# Shaping a nanobody against an archaeal proteasome assembly chaperone

The starting design is a 119-residue nanobody that sits against loops, helices and a strand of its target, a proteasome assembly chaperone family protein from a Candidatus Bathyarchaeota archaeon. All structures and binding outcomes here are computed predictions, not laboratory measurements.

Target sequence: MSVKEVFIKKFDKTIYLTLFEIENAVFAFFHEGKVKLGTLALSIPKTIEPNISSVLIGDKFIVTARILAEKLALKFNKIAFASIALDDDEATLLKVSIELLNKI

Starting nanobody: EVQLLESGGGLVQPGGSLRLSCAASGRTFSFNFMAWFRQAPGKERELVSEISSKGRTDYADSVKGRFTISRDNSKNTLYLQMNSLKPEDTAVYYCNADPVDGYGLSSYWGQGTLVTVSS

Predicted structure:
Amino acid sequence: MSVKEVFIKKFDKTIYLTLFEIENAVFAFFHEGKVKLGTLALSIPKTIEPNISSVLIGDKFIVTARILAEKLALKFNKIAFASIALDDDEATLLKVSIELLNKI
Amino acid sequence: EVQLLESGGGLVQPGGSLRLSCAASGRTFSFNFMAWFRQAPGKERELVSEISSKGRTDYADSVKGRFTISRDNSKNTLYLQMNSLKPEDTAVYYCNADPVDGYGLSSYWGQGTLVTVSS
Repeated sequence: MSVKEVFIKKFDKTIYLTLFEIENAVFAFFHEGKVKLGTLALSIPKTIEPNISSVLIGDKFIVTARILAEKLALKFNKIAFASIALDDDEATLLKVSIELLNKI
Repeated sequence: EVQLLESGGGLVQPGGSLRLSCAASGRTFSFNFMAWFRQAPGKERELVSEISSKGRTDYADSVKGRFTISRDNSKNTLYLQMNSLKPEDTAVYYCNADPVDGYGLSSYWGQGTLVTVSS
């Protein structure tokens, strides 16, 4: 198991990505302040099929959560879980989250 | 098709000011973020400042307090007011527009405008 934390300061906020990697999965937590569970999505590491991702918990930012889980699954070639515990407009959340992904 | 055209670069003395403009054509109000990047000789391209369609701004530490980014959504135009210019601000400045869709659209880049700060 490995744990990695990165952050970015943008738009007067500090936004964190805390990543846990195990043998066959990754778990990514996007959060402000302390790590916490938000809207949770999962994805398998494929690109061609519809419904490769699903939202498991939560009802905010579901599109963003699915996109980030899909990107993580492809990046690590593993089942990926993405937890979004952020509060901003969705375009900003997605942009900042993608920038955080590029730091890992 | 989207095209970005920068203007306003030139030669200026240290302490001087310049205003850069970037006109976007071929689209209306679809860019969630627009930004200025710069690339000095021998260095990697770096973000200078970014602005959202809602007017939220962010700046590199090296330019905070000296540069001001703005945009006019009705004209699809991006601006950078550069004050108190220093020789280390010498670079080619690039306009960037980012639709931020997550799935495949790349951001758009201009060809750049040269800013030289030299006595």

Residues are numbered sequentially along each chain, not by an antibody scheme. Of the nanobody's binding loops, CDR1 rests beside target A91 and T92. CDR2 surrounds target F11 and pairs with nearby charges, including K10, D88 and D89. CDR3 stretches from target L94 and K95 across to I67, E70 and K71.

## The aromatic ring in CDR1

Round 1 makes the change F33A, removing a binder ring that lies against target F11, A91, T92 and K95. Predicted affinity is far lower than for the starting design. The variant has no reliable placement on the target, which suggests that this version of the interface depends on the ring's packing.

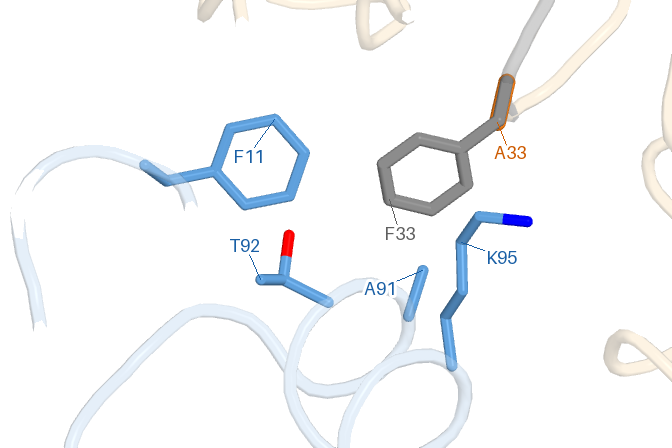
F33A, with the variant overlaid on the earlier pose, showing the old side chain in gray, the new in orange, and target F11, A91, T92 and K95 in blue. Dashes in these pictures mark polar contacts in a single prediction; the text goes by what most predictions agree on, which may be fewer bonds.

Round 2 replaces the same ring with a branched hydrophobic side chain, F33V. The binder is expected to attach much less firmly, and its position is again uncertain. Valine is greasy but short, and probably cannot span the surface that phenylalanine covers.

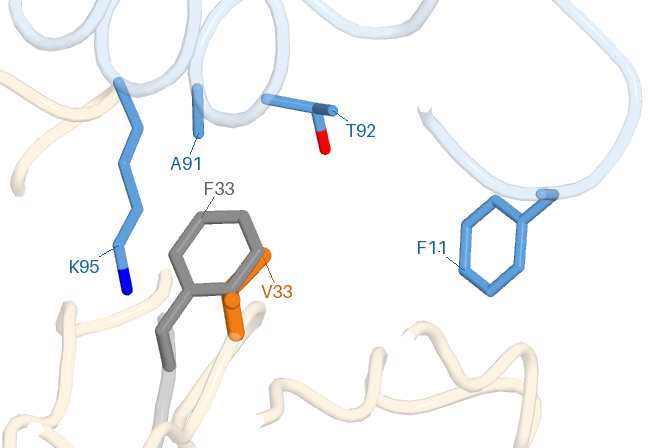
F33V beside target F11, A91, T92 and K95.

Round 3, F33W/D98E, enlarges the ring and lengthens the binder acid that forms a salt bridge with target K95. The modelled complex appears far less stable than the starting one. No convincing arrangement emerges. Extra bulk at either position could be responsible, and the starting design stays.

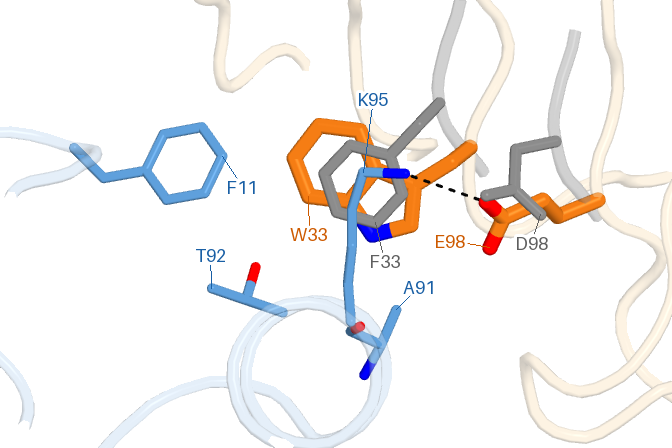
F33W/D98E near target F11, A91, T92 and K95.

## The flanking loops, CDR2 and CDR3

Round 4 tries K54R, where the binder's lysine only grazes target D89. Predicted affinity is similar, so the change is not kept. Arginine does form a salt bridge with D89, but the cost of drawing both charges away from water may cancel the benefit.

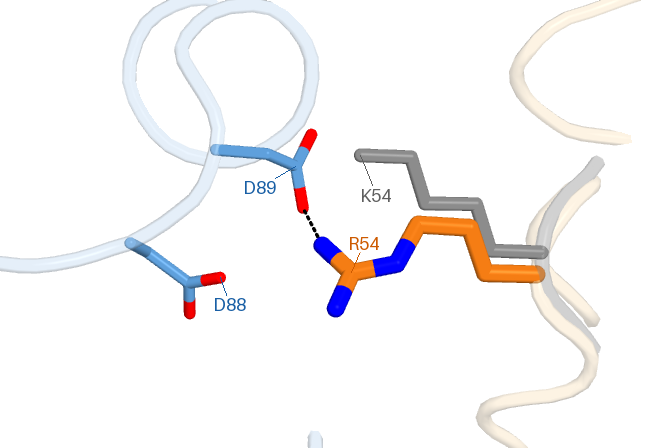
K54R beside target D88 and D89.

Round 5, P99Y, replaces a CDR3 proline that has no lasting contact with the target. The binder is predicted to attach more firmly, making this the best design so far. Tyrosine makes no lasting contact either, but its neighbours change partners. Binder L105 now meets target K95 and I98, while binder V100, G102 and Y103 release target K95, K71 and I67, respectively. Proline restricts the backbone, so replacing it plausibly lets the loop settle differently.

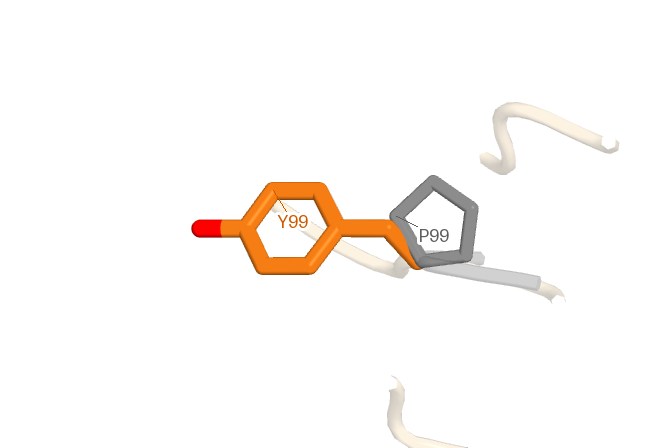
P99Y in the binder, with no target residue near enough to draw.

Round 6 builds on P99Y with F33V/V100Y. Binder F33 still covers target F11, A91, T92 and K95, and binder V100 touches A91. The computed complex appears far less stable than the best design so far. It has no dependable pose. F33V alone behaved the same way, so this says little about tyrosine at position 100.

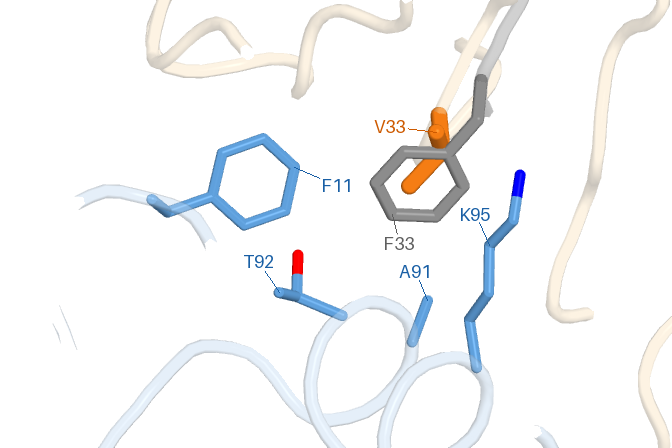
The F33V change of this pair, with target F11, A91, T92 and K95.

Round 7 tests R56Y. The binder's arginine leans on target F11 and forms salt bridges with D88 and D89, though it also lies near the positive K13. Predicted affinity is lower. Tyrosine retains only the contact with F11, so the lost charge pairing is the likely cost in this setting.

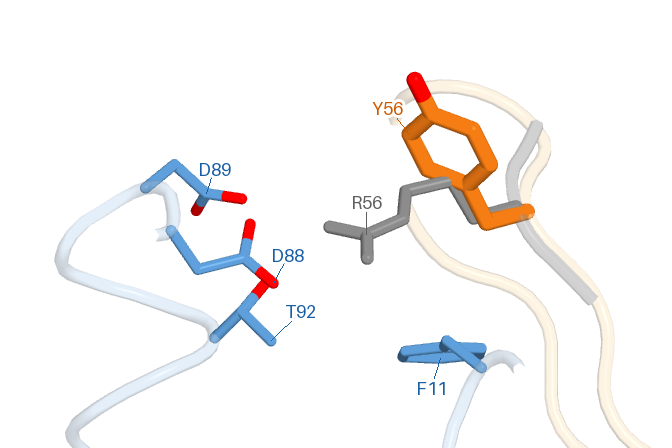
R56Y among target F11, D88, D89 and T92.

## Around the target's F11 and K95

Round 8, F33Q/L105Y, makes the CDR1 ring position polar and replaces the binder leucine resting on target K95 and I98. The nanobody is expected to hold on much less firmly. Its pose shifts, with Q33 hydrogen bonding to target K95 but missing F11, and Y105 moving to target L94. Binder S52 and S53 gain contacts, but salt bridges from binder E50 to target K95 and binder R56 to target D89 disappear. Either change could drive this trade.

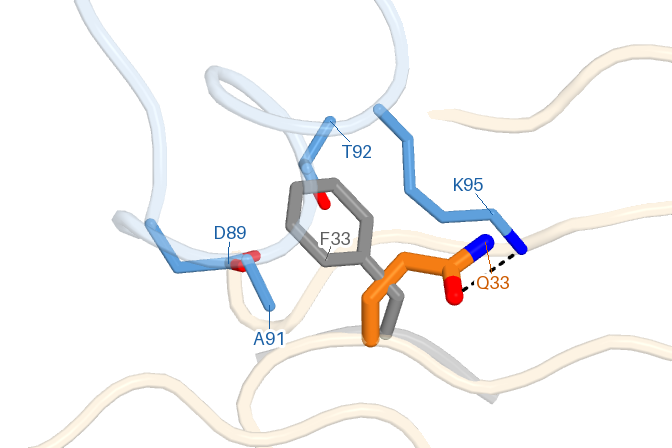
F33Q with target D89, A91, T92 and K95, the old binder overlaid on the new pose.

Round 9 combines E50Y/K54H. Binder E50 pairs with target K10 and K95 while sitting near the like-charged E99, and binder K54 brushes target D89. The complex is predicted to be far less stable. No trustworthy pose remains. Losing the acid between the lysines is a plausible cause, though the histidine may contribute.

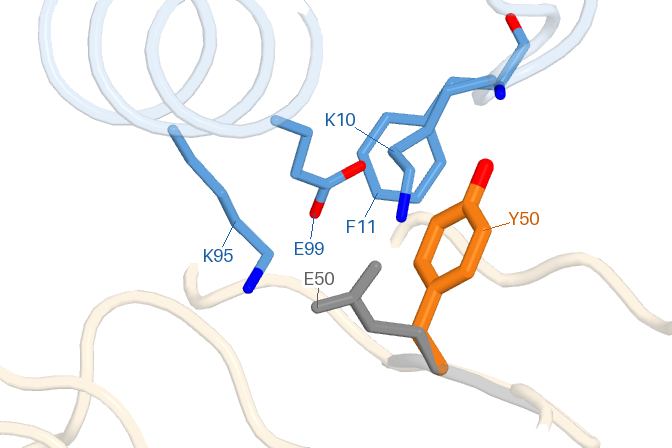
E50Y overlaid on the earlier pose, with target K10, F11, K95 and E99.

Round 10 brings together F33A/K54R, removing the ring from target F11, A91, T92 and K95 and replacing the lysine near target D89. Predicted affinity is higher, and both changes join P99Y in the best design so far. Binder A33 touches only target A91. Binder R54 lies along target D87 and D88, with a salt bridge to the former and a hydrogen bond to the latter's backbone, while binder S52 gains target D88 and T92.

Neither change helped alone in the starting design. Perhaps the smaller side chain lets CDR2 settle where arginine becomes useful, although P99Y may also be needed.

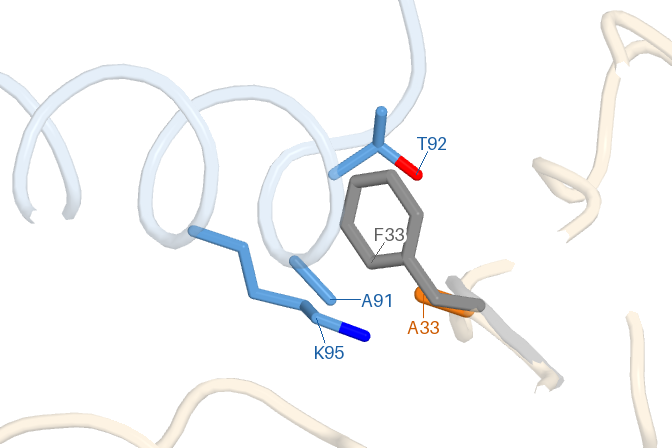
F33A with target A91, T92 and K95, the old binder overlaid on the new pose.

## Along the target's helices and neighbouring loop

Round 11 tries F31N/L105Q. Binder F31 skims target D89 and A91, and binder L105 now nestles against target A91, L94 and K95. The variant is predicted to attach much less firmly. N31 contacts target D89, Q105 keeps only target L94, and binder R54 and D58 lose hydrogen bonds to the target backbone. Glutamine probably suits the greasy helix face poorly, but its effect cannot be separated from that of F31N.

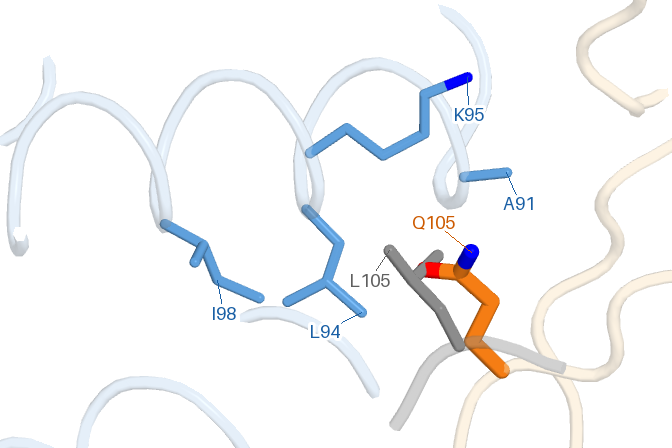
L105Q against target A91, L94, K95 and I98.

Round 12, S52T, adds a methyl group to a binder serine that hydrogen bonds to target D88 and touches T92. The modelled complex appears less stable. Threonine keeps those contacts and adds target F11, but binder R54 loses its packing on target D87 and its bond to the D88 backbone. Binder R56 also loses a salt bridge with target E32 and approaches K13. The added bulk may unsettle these arginines.

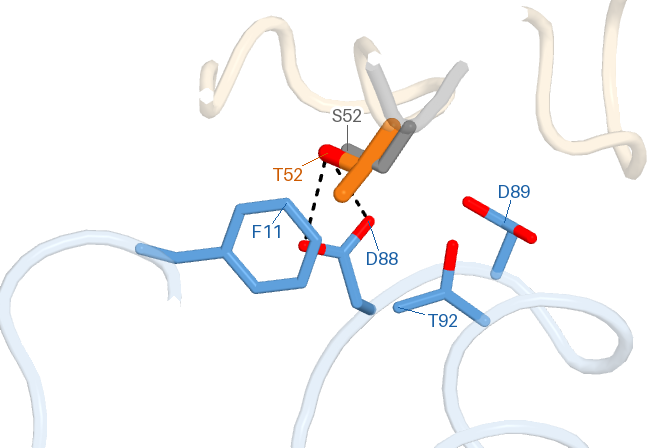
S52T among target F11, D88, D89 and T92.

Round 13 makes G102P, at a binder glycine that scarcely reaches target V63 and I67. Computed affinity is about the same, and glycine stays. Proline makes equally faint contact, suggesting that this edge tolerates a stiffer backbone without benefiting from it.

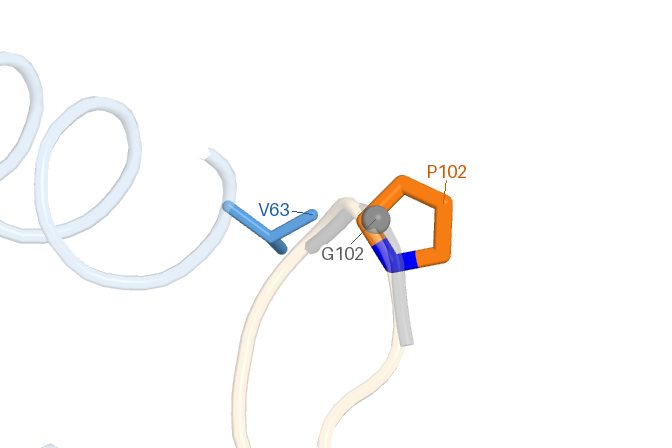
G102P near target V63.

Round 14, N96E, puts an acid at a binder position in glancing contact with target K95. The binder is expected to attach less firmly. Glutamate forms no salt bridge with that lysine, binder V100 loses target L94, and binder R56 nears target K13. An unpaired charge may be disturbing the loop's seating.

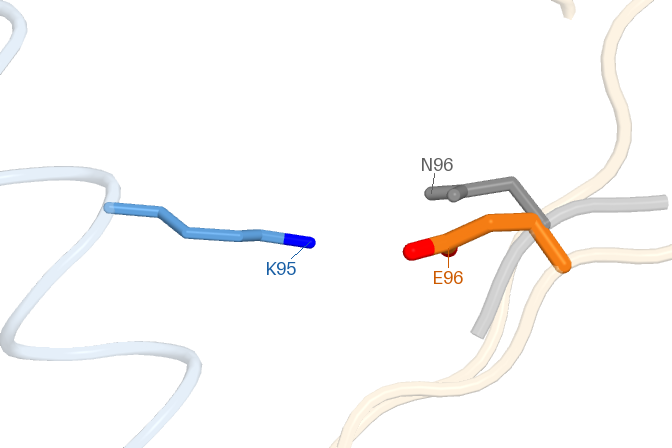
N96E near target K95.

Round 15 tests V100T, where the binder's valine is tucked among target V63, E90, A91 and L94. The predicted complex is far less stable than the best design so far. Threonine holds no consistent contact with the target. Since it has nearly the shape of valine, with a hydroxyl replacing a methyl, polarity is the likely problem.

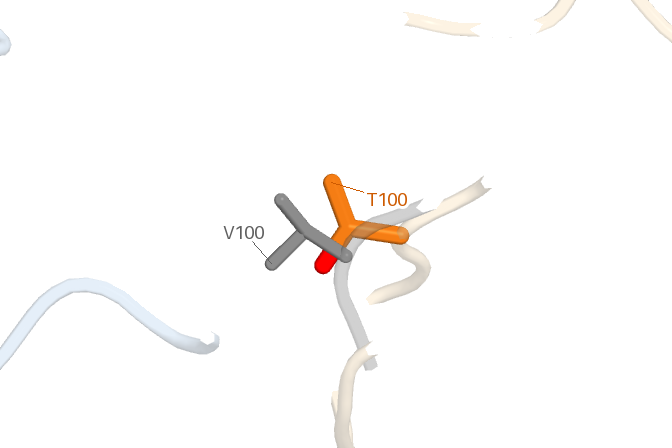
V100T, with the old binder overlaid on the new pose and no target residue near enough to draw.

## CDR2 between the acidic loop and the strand

Round 16, S53G, removes a binder side chain at target D89, which the serine touches and hydrogen bonds through both side chain and backbone. Predicted affinity is higher, and the change is carried forward. Glycine preserves the backbone bond, while binder R54 gains one from its own backbone to target D88 and gives up packing on D87. Glycine's flexibility may let the main chain fit the acidic loop more closely.

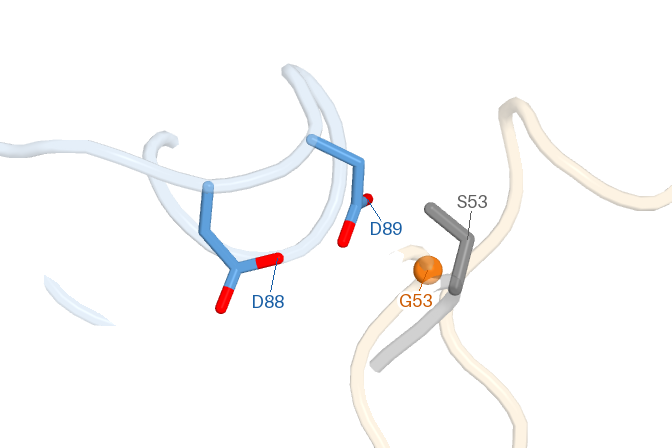
S53G beside target D88 and D89.

Round 17 pairs S52T/R56Y. Binder S52 contacts target D88 and T92. Binder R56 lies on target F11, pairs with E32 and D88, and bonds to the D87 backbone. The variant is predicted to attach more firmly and becomes the best design so far. T52 keeps serine's contacts and adds packing on target F11 and D88, while Y56 rests on target F11 and K13. Binder F31 and the A33 backbone engage the acidic loop, though binder A33, E50 and R54 give up other contacts.

Each change was unfavourable alone in an earlier design. Threonine may fit better once position 56 has no salt bridges to maintain, and G53 may help too.

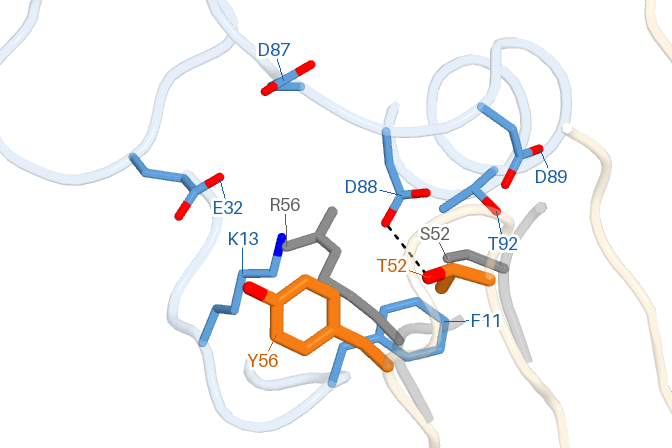
S52T/R56Y with target F11, K13, E32, D87, D88, D89 and T92.

Round 18, E50Q, neutralizes the binder acid that now pairs with target K10 and touches F11. The computed complex appears far less stable. Glutamine stays against F11 but cannot form the salt bridge, while binder F31 loses target D88 and D89 and binder Y56 loses target K13. With size nearly unchanged, the missing charge is the likeliest explanation.

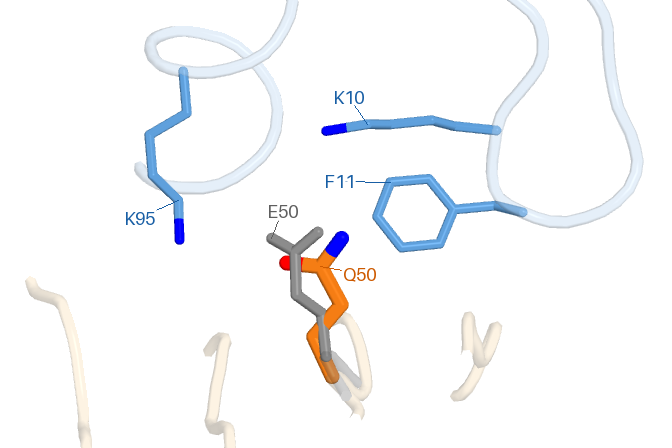
E50Q beside target K10, F11 and K95.

## CDR3 at the target's K95

Round 19 tries D98T/L105F. Binder D98 lies against target K95 in a salt bridge, and binder L105 touches target A91 and K95. Predicted affinity is lower. T98 meets only target A91, while F105 spreads over target A91, L94, K95 and I98. The wider packing may fail to repay the lost salt bridge, though neither change is tested alone.

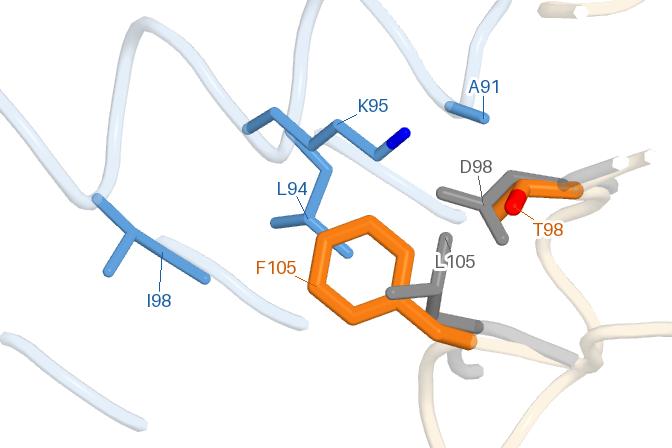
D98T/L105F against target A91, L94, K95 and I98.

## The whole interface

The best design overall comes from round 17 and carries F33A/S52T/S53G/K54R/R56Y/P99Y. Its interface is modelled with confidence, and its predicted binding is far better than that of the starting design.

Final nanobody: EVQLLESGGGLVQPGGSLRLSCAASGRTFSFNAMAWFRQAPGKERELVSEITGRGYTDYADSVKGRFTISRDNSKNTLYLQMNSLKPEDTAVYYCNADYVDGYGLSSYWGQGTLVTVSS

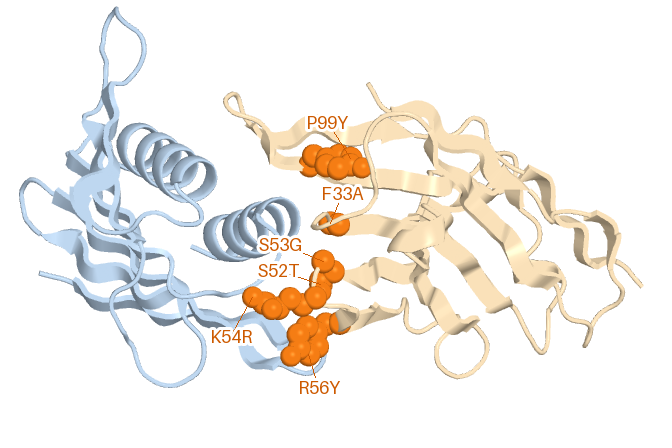
The final complex, with the target in pale blue, the binder in pale orange and side chains that differ from the start as orange spheres.

The predictions favor a binder whose CDR2 follows the target's acidic D87–D89 loop, with backbone hydrogen bonds from G53 and R54 and a positive charge at 54. Around target F11, they favor binder T52 and Y56 together. Alanine at binder position 33 is favored only in the company of R54 and Y99, and the latter seems to act through loop shape.

They also favor an acid at binder position 50 facing target K10 and, less certainly, another at 98 facing target K95. The helical surface around target A91 and L94 appears to want nonpolar partners, most clearly valine at binder position 100 and probably leucine at 105. The changes to avoid are those that neutralize these acids, make the nonpolar positions polar, or add an unpaired charge at binder position 96.